# Fitting a minibinder around a target's loop tryptophan

A tryptophan sits in a loop of our target, a DUF669 domain-containing protein from Lactobacillus, offering its broad ring system to a binding partner. Several tyrosines share the site. Our starting design, a 65-residue minibinder, lays two helices across this aromatic surface.

Target sequence: MEEVFNDGIYECIVVATTVEKYKVTSKVTIILQIRDDITATELKNTNKIYAGYRLKLEYWQKKISHTFNINNFQYLCYACGLPEGVEINGINGLNDWLIGRQIRVMQHAEYSDYFGMRVNNIAPWKVYPTKYPNTELMKKYRTSLGLETS

Starting binder: LKEKWEKFVELNEKREKVYEEEGNSEKSKELDKKVEKAYFILIRMMNGEHTEDDEKFLDKVFKEL

A model of the two together, with the target as the first chain:
Amino acid sequence: MEEVFNDGIYECIVVATTVEKYKVTSKVTIILQIRDDITATELKNTNKIYAGYRLKLEYWQKKISHTFNINNFQYLCYACGLPEGVEINGINGLNDWLIGRQIRVMQHAEYSDYFGMRVNNIAPWKVYPTKYPNTELMKKYRTSLGLETS
Amino acid sequence: LKEKWEKFVELNEKREKVYEEEGNSEKSKELDKKVEKAYFILIRMMNGEHTEDDEKFLDKVFKEL
Repeated sequence: MEEVFNDGIYECIVVATTVEKYKVTSKVTIILQIRDDITATELKNTNKIYAGYRLKLEYWQKKISHTFNINNFQYLCYACGLPEGVEINGINGLNDWLIGRQIRVMQHAEYSDYFGMRVNNIAPWKVYPTKYPNTELMKKYRTSLGLETS
Repeated sequence: LKEKWEKFVELNEKREKVYEEEGNSEKSKELDKKVEKAYFILIRMMNGEHTEDDEKFLDKVFKEL
């Protein structure tokens, strides 16, 4: 099985976040699961093939001394439907809000000099609100994890 | 600032449509650069770090939608 997925549009659900800290930078990774609940022609070469597999959305914070800066995630939160005025307190608050949210992303594999091969890639500005919202799935998923929606 | 992110969504959807229709054409590549620049300008605005030139760029780009 190839590790590199077809280029295109994927409809995903957020299942986890991780943080890696380095000397002068940090990386926040949003783990996306490719949804299996959509039967649409535009997704025949993406979701239909790769349902249940995972993609990564990475945020690099190259500014020195920033441990967590919610402003770097405001567009992601908007794309996931965060209402105005909701405060996100730290990375744990971001994780609690994001889990179960649905987003649409453009995946386009790019060559990595480090790995010497093409790798999956999603630019942080190539994320979009889902075109296939499923509030029942989101509520069911969050309830099963003890993350109730208000 | 919500209005600016809504305009960004429109710009980004325009970019996606052009890419679907034309692939990596010169128009698509130009839109890719505009979207990337606009994204980071909006991030700077939220951090209070933007310039007057950043505001002019966004105003111009959003007027063209």

The tryptophan is the target's Trp125. The binder's second helix gathers around it, while the first runs past the target's Tyr75, Tyr78 and Tyr128. Every structure and every effect on binding here is a computed estimate, presumably reasonable but never measured.

Each step makes one edit to the working design, meaning the best binder so far. Edited residues always belong to the binder, and their contact partners to the target.

## 1. E16K

Q: Glu16, on the first helix, forms a salt bridge with the target's Arg104 and rests against Tyr128. Would E16K be expected to help or hurt the interaction?

A: Hurt, badly. The variant has no reliable predicted pose. A likely reason is that lysine brings a positive charge up to Arg104, turning attraction into repulsion.

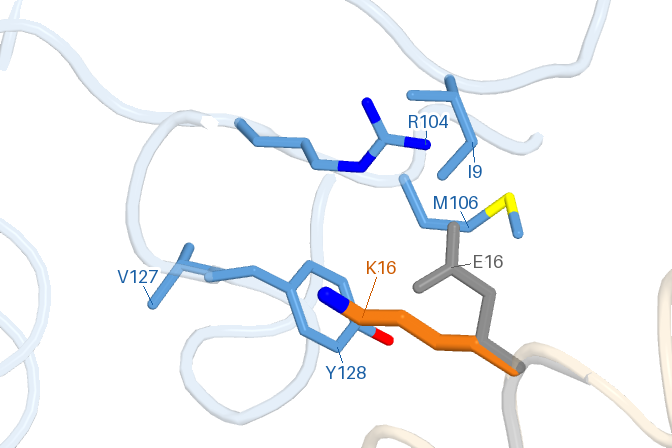
E16K laid onto the earlier design's pose, with the old side chain in gray, the new one in orange and target residues, including Arg104 and Tyr128, in blue. Each close-up shows one of several predicted models, with close polar atoms joined by dashes; some don't hold up in repeat predictions, and the text doesn't count them.

## 2. E36L

Q: Glu36, on the second helix, lies against the target's Trp125. In which direction does E36L push predicted binding?

A: Sharply downward, and no convincing complex emerges. Glutamate may lay its carbon stem on the ring while its charged tip faces water, something branched, oily leucine cannot do.

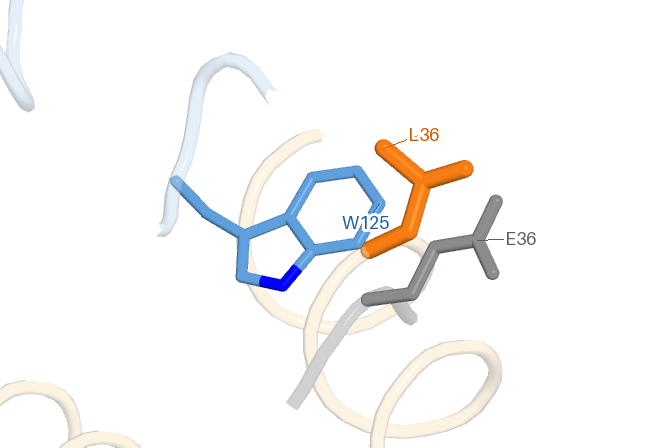
E36L beside the target's Trp125.

## 3. F8S

Q: Phe8, on the first helix, presses against the target's Tyr75. Is F8S harmful or helpful in the prediction?

A: Harmful, apparently. The binder's placement becomes uncertain. Small, polar serine probably leaves bare the tyrosine surface that the phenyl ring covers.

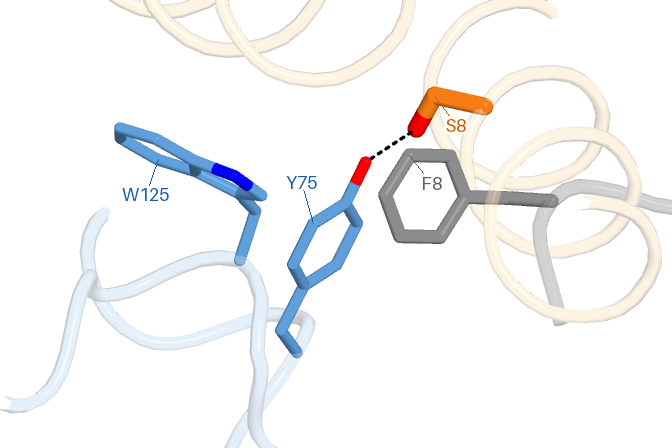
F8S with the target's Tyr75 and Trp125.

## 4. V9K

Q: Next door, Val9 meets the target's Tyr78. Would V9K help or hurt the modelled interaction?

A: Hurt. There is no trustworthy pose to inspect, but a long, charged lysine plausibly fits poorly where a compact hydrophobic group meets a ring.

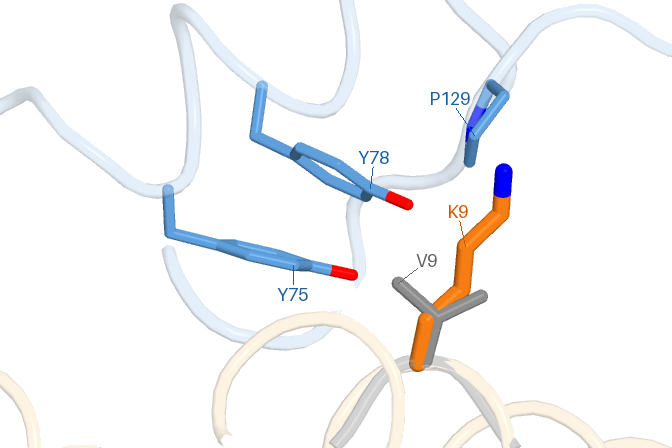
V9K laid onto the earlier pose, near the target's Tyr75, Tyr78 and Pro129.

## 5. D32H

Q: Asp32, on the second helix, only grazes the target's Lys126. Which way does D32H move computed binding?

A: Far downward, with no dependable pose. So faint a contact hardly explains the drop. Perhaps a negative charge near Lys126 matters, or histidine is too bulky here.

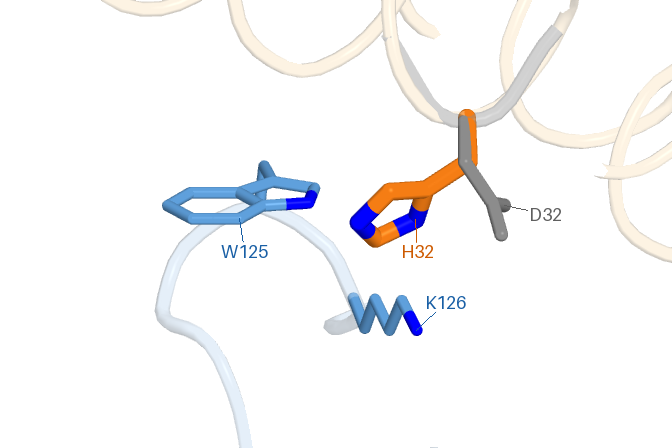
D32H laid onto the earlier pose, beside the target's Trp125 and Lys126.

## 6. Y39R

Q: Tyr39, on the second helix, nestles among the target's Tyr75, Pro124 and Trp125. Is Y39R predicted to be harmful or helpful?

A: Very harmful, apparently. The binder finds no clear seat on the target. Arginine presumably puts a flexible, charged chain into a ring-lined hollow better suited to another ring. The starting sequence remains the working design.

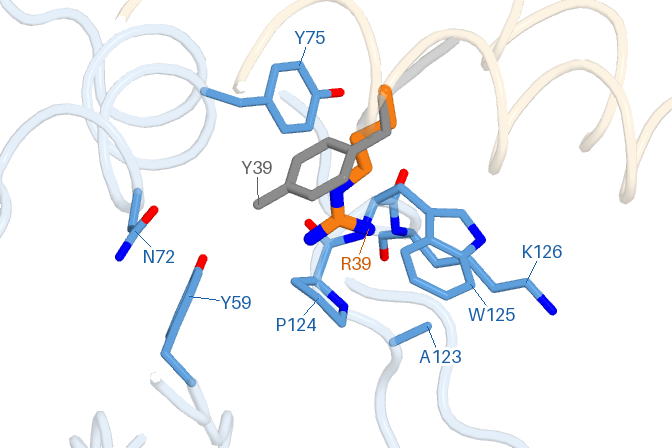
Y39R laid onto the earlier pose, among target residues including Tyr75, Pro124 and Trp125.

## 7. E16A

Q: Glu16 still pairs with the target's Arg104 and leans on Tyr128. Would E16A help or hurt predicted binding?

A: Help, and the edit joins the working design. Ala16 gives up the salt bridge but keeps the Tyr128 contact, while the binder's Lys2 gains a bridge to the target's Glu84. Read alongside E16K, this suggests that the negative charge is dispensable and that lysine's trouble is its positive charge or its length.

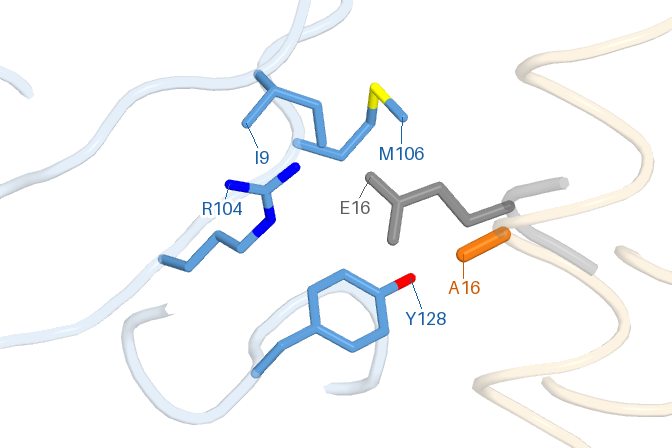
E16A with the target's Ile9, Arg104, Met106 and Tyr128.

## 8. K2R

Q: Lys2, at the start of the first helix, now pairs with the target's Glu84. In which direction does K2R push modelled binding?

A: Downward. Arg2 lies against Tyr78 and Glu84 and hydrogen-bonds to the backbone of Leu82, but the salt bridge is gone. Elsewhere, the binder's Val9 reaches the target's Tyr75, and its Glu20 is no longer close to the like charge of the target's Glu42. The lost bridge may outweigh these apparent gains.

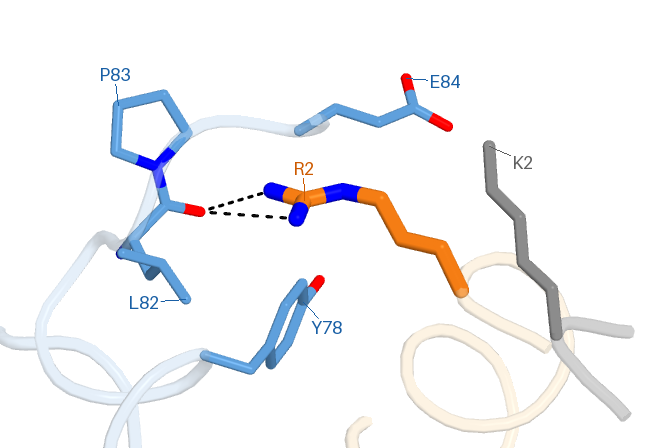
K2R near the target's Tyr78, Leu82 and Glu84.

## 9. W5F

Q: Trp5, on the first helix, touches the target's Tyr75. Is W5F harmful or helpful to computed binding?

A: Helpful, apparently, so it is carried forward. Phe5 keeps Tyr75 and adds Gln74 and Tyr78. The smaller ring seems to settle more neatly among these neighbours on the target's helix.

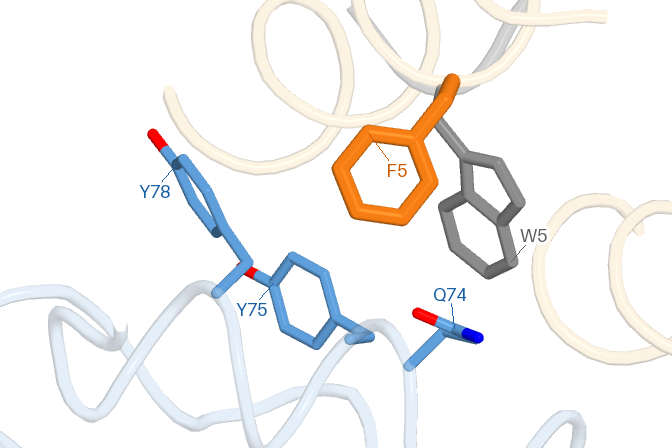
W5F against the target's Gln74, Tyr75 and Tyr78.

## 10. N47A

Q: Asn47, late in the second helix, hydrogen-bonds to the target's Asn69 and Asn71. Would N47A be expected to help or hurt?

A: Hurt. Ala47 merely brushes Asn71, and its methyl group cannot replace the amide's hydrogen bonds. A new bond from the binder's Asp32 to the target's Trp125 does not appear to compensate.

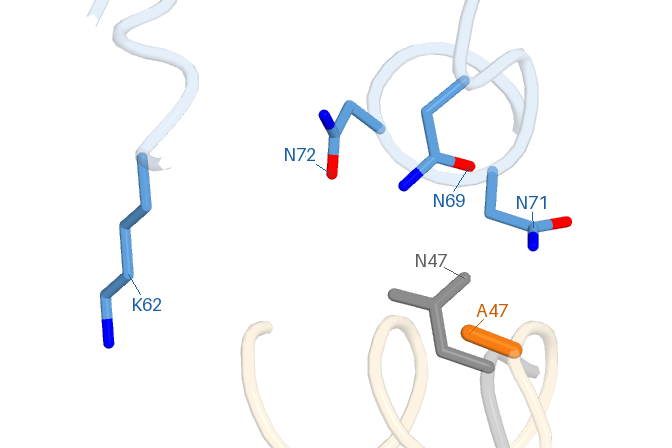
N47A with target residues including Asn69 and Asn71.

## 11. V9Y

Q: Val9 sits against the target's Tyr78, one helical turn from the binder's Phe5. Where does V9Y send predicted binding?

A: Steeply downward. Tyr9 reaches both Tyr75 and Tyr78, but Phe5 loses those same partners. The new ring probably crowds out its neighbour. Like V9K, this points to a position suited to something compact.

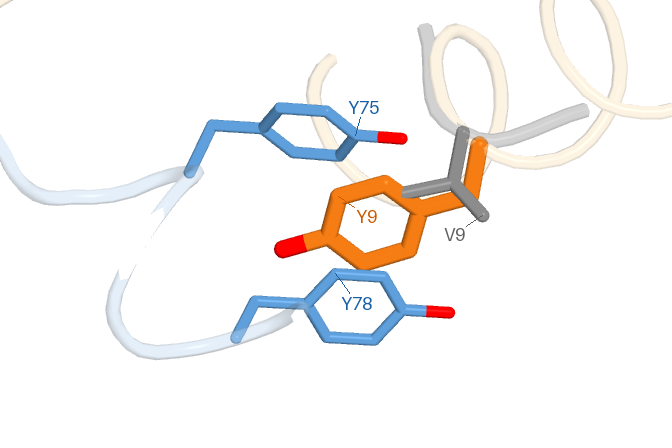
V9Y beside the target's Tyr75 and Tyr78.

## 12. E36M

Q: Glu36 still rests on the target's Trp125. Is E36M harmful or helpful in the model?

A: Harmful, apparently. Met36 keeps the tryptophan contact, and the binder's Ile43 picks up the target's Asn72, so the contacts do not explain the decline. As with leucine, losing a water-friendly tip may be the cost.

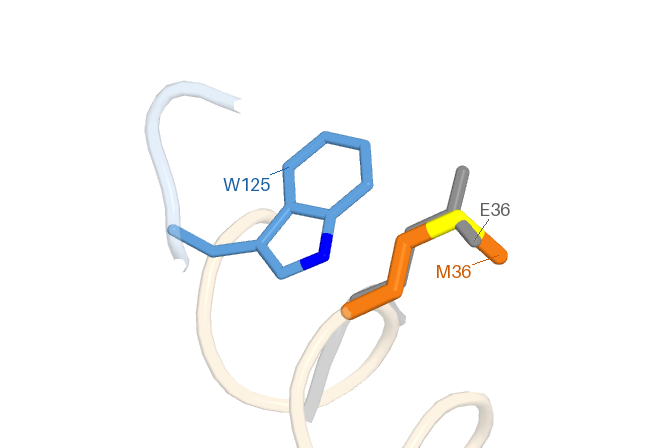
E36M next to the target's Trp125.

## 13. F40Y

Q: Phe40, a turn further along, also meets the target's Trp125. Would F40Y help or hurt the predicted interaction?

A: Neither, really. Tyr40 makes the same contact, suggesting that the ring does the work and the hydroxyl adds little. The working design keeps phenylalanine.

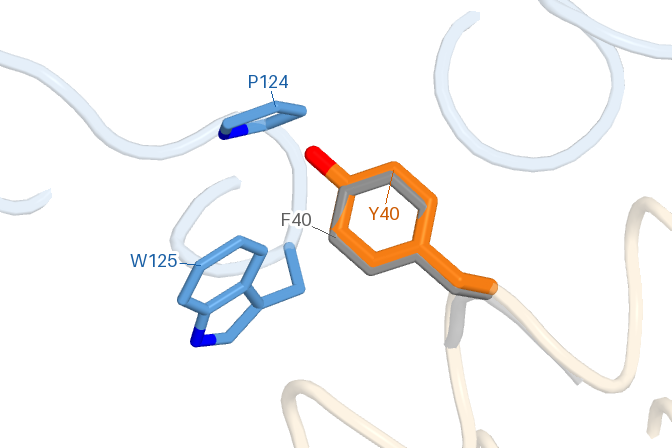
F40Y with the target's Pro124 and Trp125.

## 14. E36K

Q: E36K reverses the charge of Glu36, where it lies on the target's Trp125. In which direction does that push computed binding?

A: Nowhere; it stays about level, and Glu36 remains. Lys36 also rests on the tryptophan. With both charges tolerated and leucine and methionine disfavored, the position seems to want a flexible stem with a charged end of either sign.

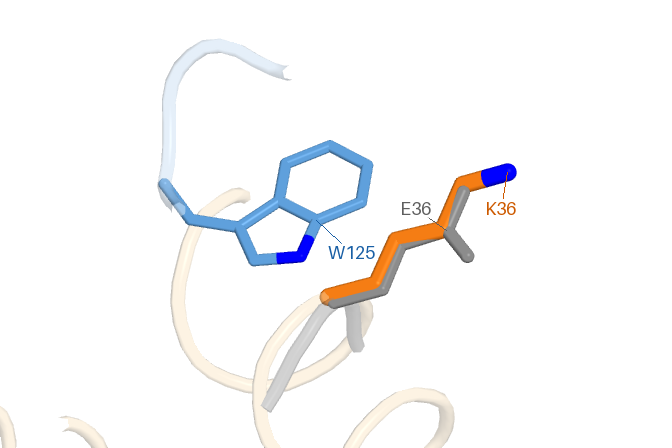
E36K alongside the target's Trp125.

## 15. R15Y

Q: Arg15, on the first helix, hydrogen-bonds to the target's Tyr128 and lies against Lys126, another positive residue. Is R15Y predicted to be harmful or helpful?

A: Helpful, apparently, and the working design takes it. Tyr15 contacts Met106 and Lys126 and hydrogen-bonds to the latter. Hydrogen bonds also appear from the binder's Asn12 to Tyr128 and from its Asp32 to Trp125. Relief of charge repulsion and better packing probably both contribute.

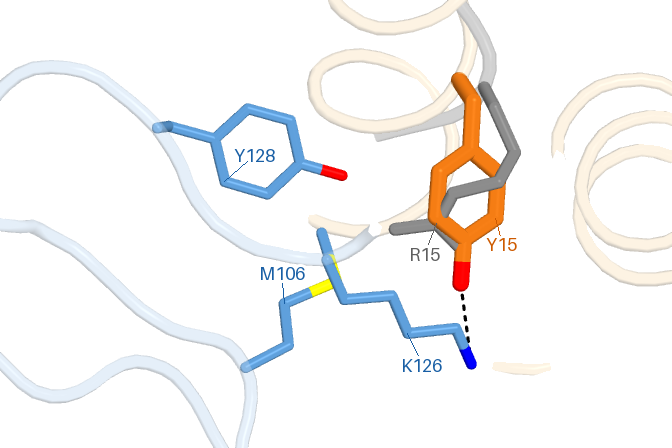
R15Y among the target's Met106, Lys126 and Tyr128.

## 16. F5L

Q: Phe5 spans the target's Gln74, Tyr75 and Tyr78. Would F5L help or hurt modelled binding?

A: Hurt, by a wide margin. Leu5 makes no lasting contact with the target. Being hydrophobic seems insufficient here: leucine lacks the reach and flat face of phenylalanine, while tryptophan may be oversized.

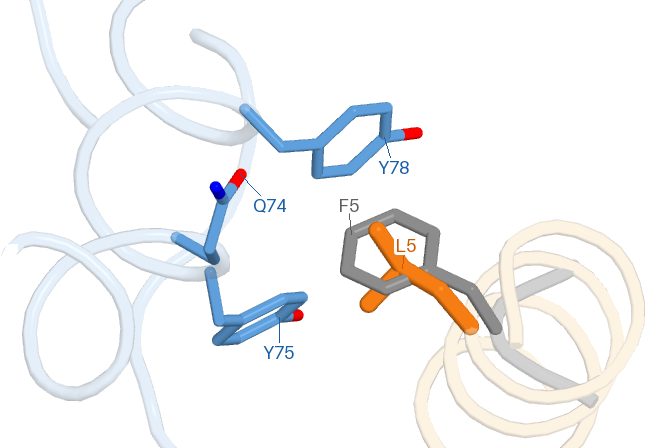
F5L with the target's Gln74, Tyr75 and Tyr78.

## 17. M46N

Q: Met46, on the second helix, lies along the target's Asn71 and Gln74, and its backbone hydrogen-bonds to Asn71. Which way does M46N push predicted binding?

A: A long way downward, leaving the pose unresolved. Asparagine has the same backbone groups, so the loss of methionine's long, nonpolar side chain is the likelier cause.

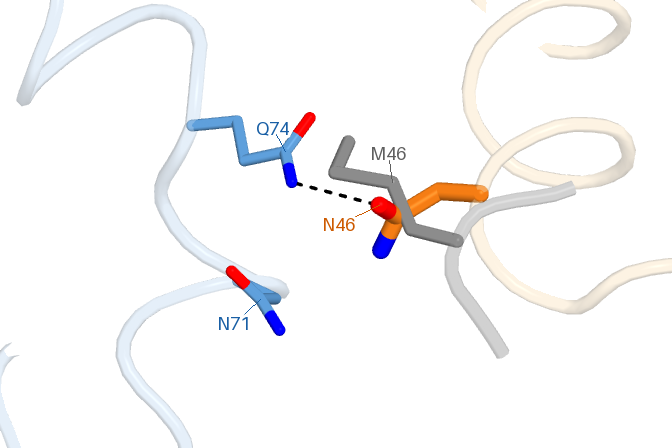
M46N near the target's Asn71 and Gln74.

## 18. Y15H

Q: Tyr15 touches the target's Met106 and Lys126, with a hydrogen bond to the lysine. Is Y15H harmful or helpful to the computed interaction?

A: Harmful, apparently. His15 retains only Met106, and the binder's Asn12 loses its hydrogen bond to the target's Tyr128. The smaller ring probably cannot engage Lys126 as tyrosine does.

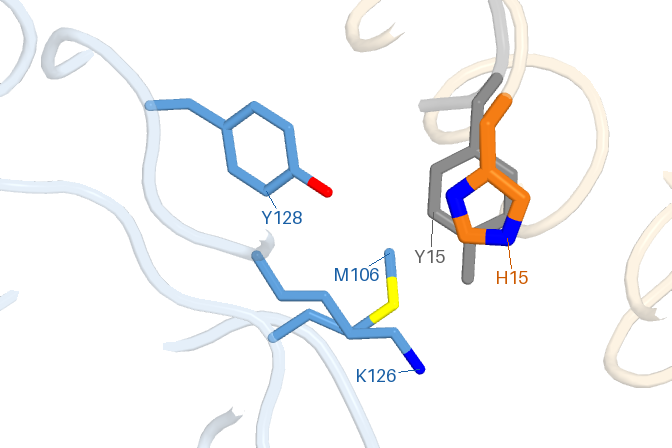
Y15H with the target's Met106, Lys126 and Tyr128.

## 19. E13M

Q: Glu13, on the first helix, just skims the target's Tyr78. Would E13M be expected to help or hurt the interaction?

A: Neither, really, so Glu13 stays. Met13 reaches Tyr128 and Pro129, but these contacts may be too peripheral to matter.

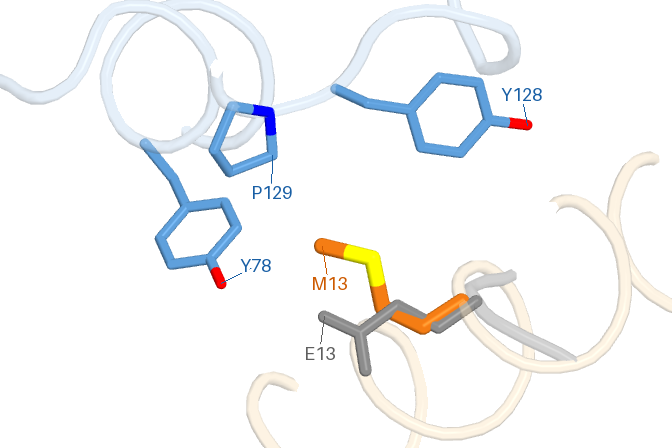
E13M near the target's Tyr78, Tyr128 and Pro129.

## What this target wants from a binder

The best design in the series carries E16A, W5F and R15Y. It is predicted to bind far better than the start, and its interface is modelled with confidence.

Final binder: LKEKFEKFVELNEKYAKVYEEEGNSEKSKELDKKVEKAYFILIRMMNGEHTEDDEKFLDKVFKEL

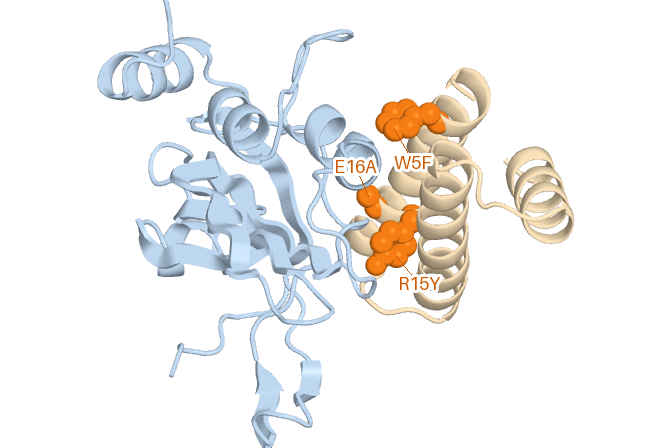
The whole final complex, with the target in pale blue, the binder in pale orange and the side chains that differ from the start as orange spheres.

Against the target's helical Tyr75 and Tyr78, the predictions favor closely fitted hydrophobic groups: phenylalanines at binder positions 5 and 8 and a compact valine at 9. Nearby, lysine is preferred to arginine at 2. Further along, they favor tyrosine at 15, facing the target's Met106 and Lys126, and a small alanine at 16, against Tyr128. The binder's Asn12 hydrogen-bonds to Tyr75, Tyr128 and the backbone of Trp125, though no edit tests its importance.

Around the target's Trp125, the favored binder residues are tyrosine at 39, either phenylalanine or tyrosine at 40, a flexible charged side chain at 36, and aspartate at 32, which in the final model hydrogen-bonds to the tryptophan and pairs with Lys126. By the target's Asn71, methionine at 46 supplies packing and asparagine at 47 supplies hydrogen bonds.

The predictions argue against positive charge at binder positions 9, 15, 16 and 39, a bulky ring at 9, histidine at 15 or 32, purely hydrophobic side chains at 36, and removing the rings at 5 and 8. Extra contacts alone do not reliably improve predicted binding. The favored side chains match the local shape and charge while leaving their neighbours room to pack.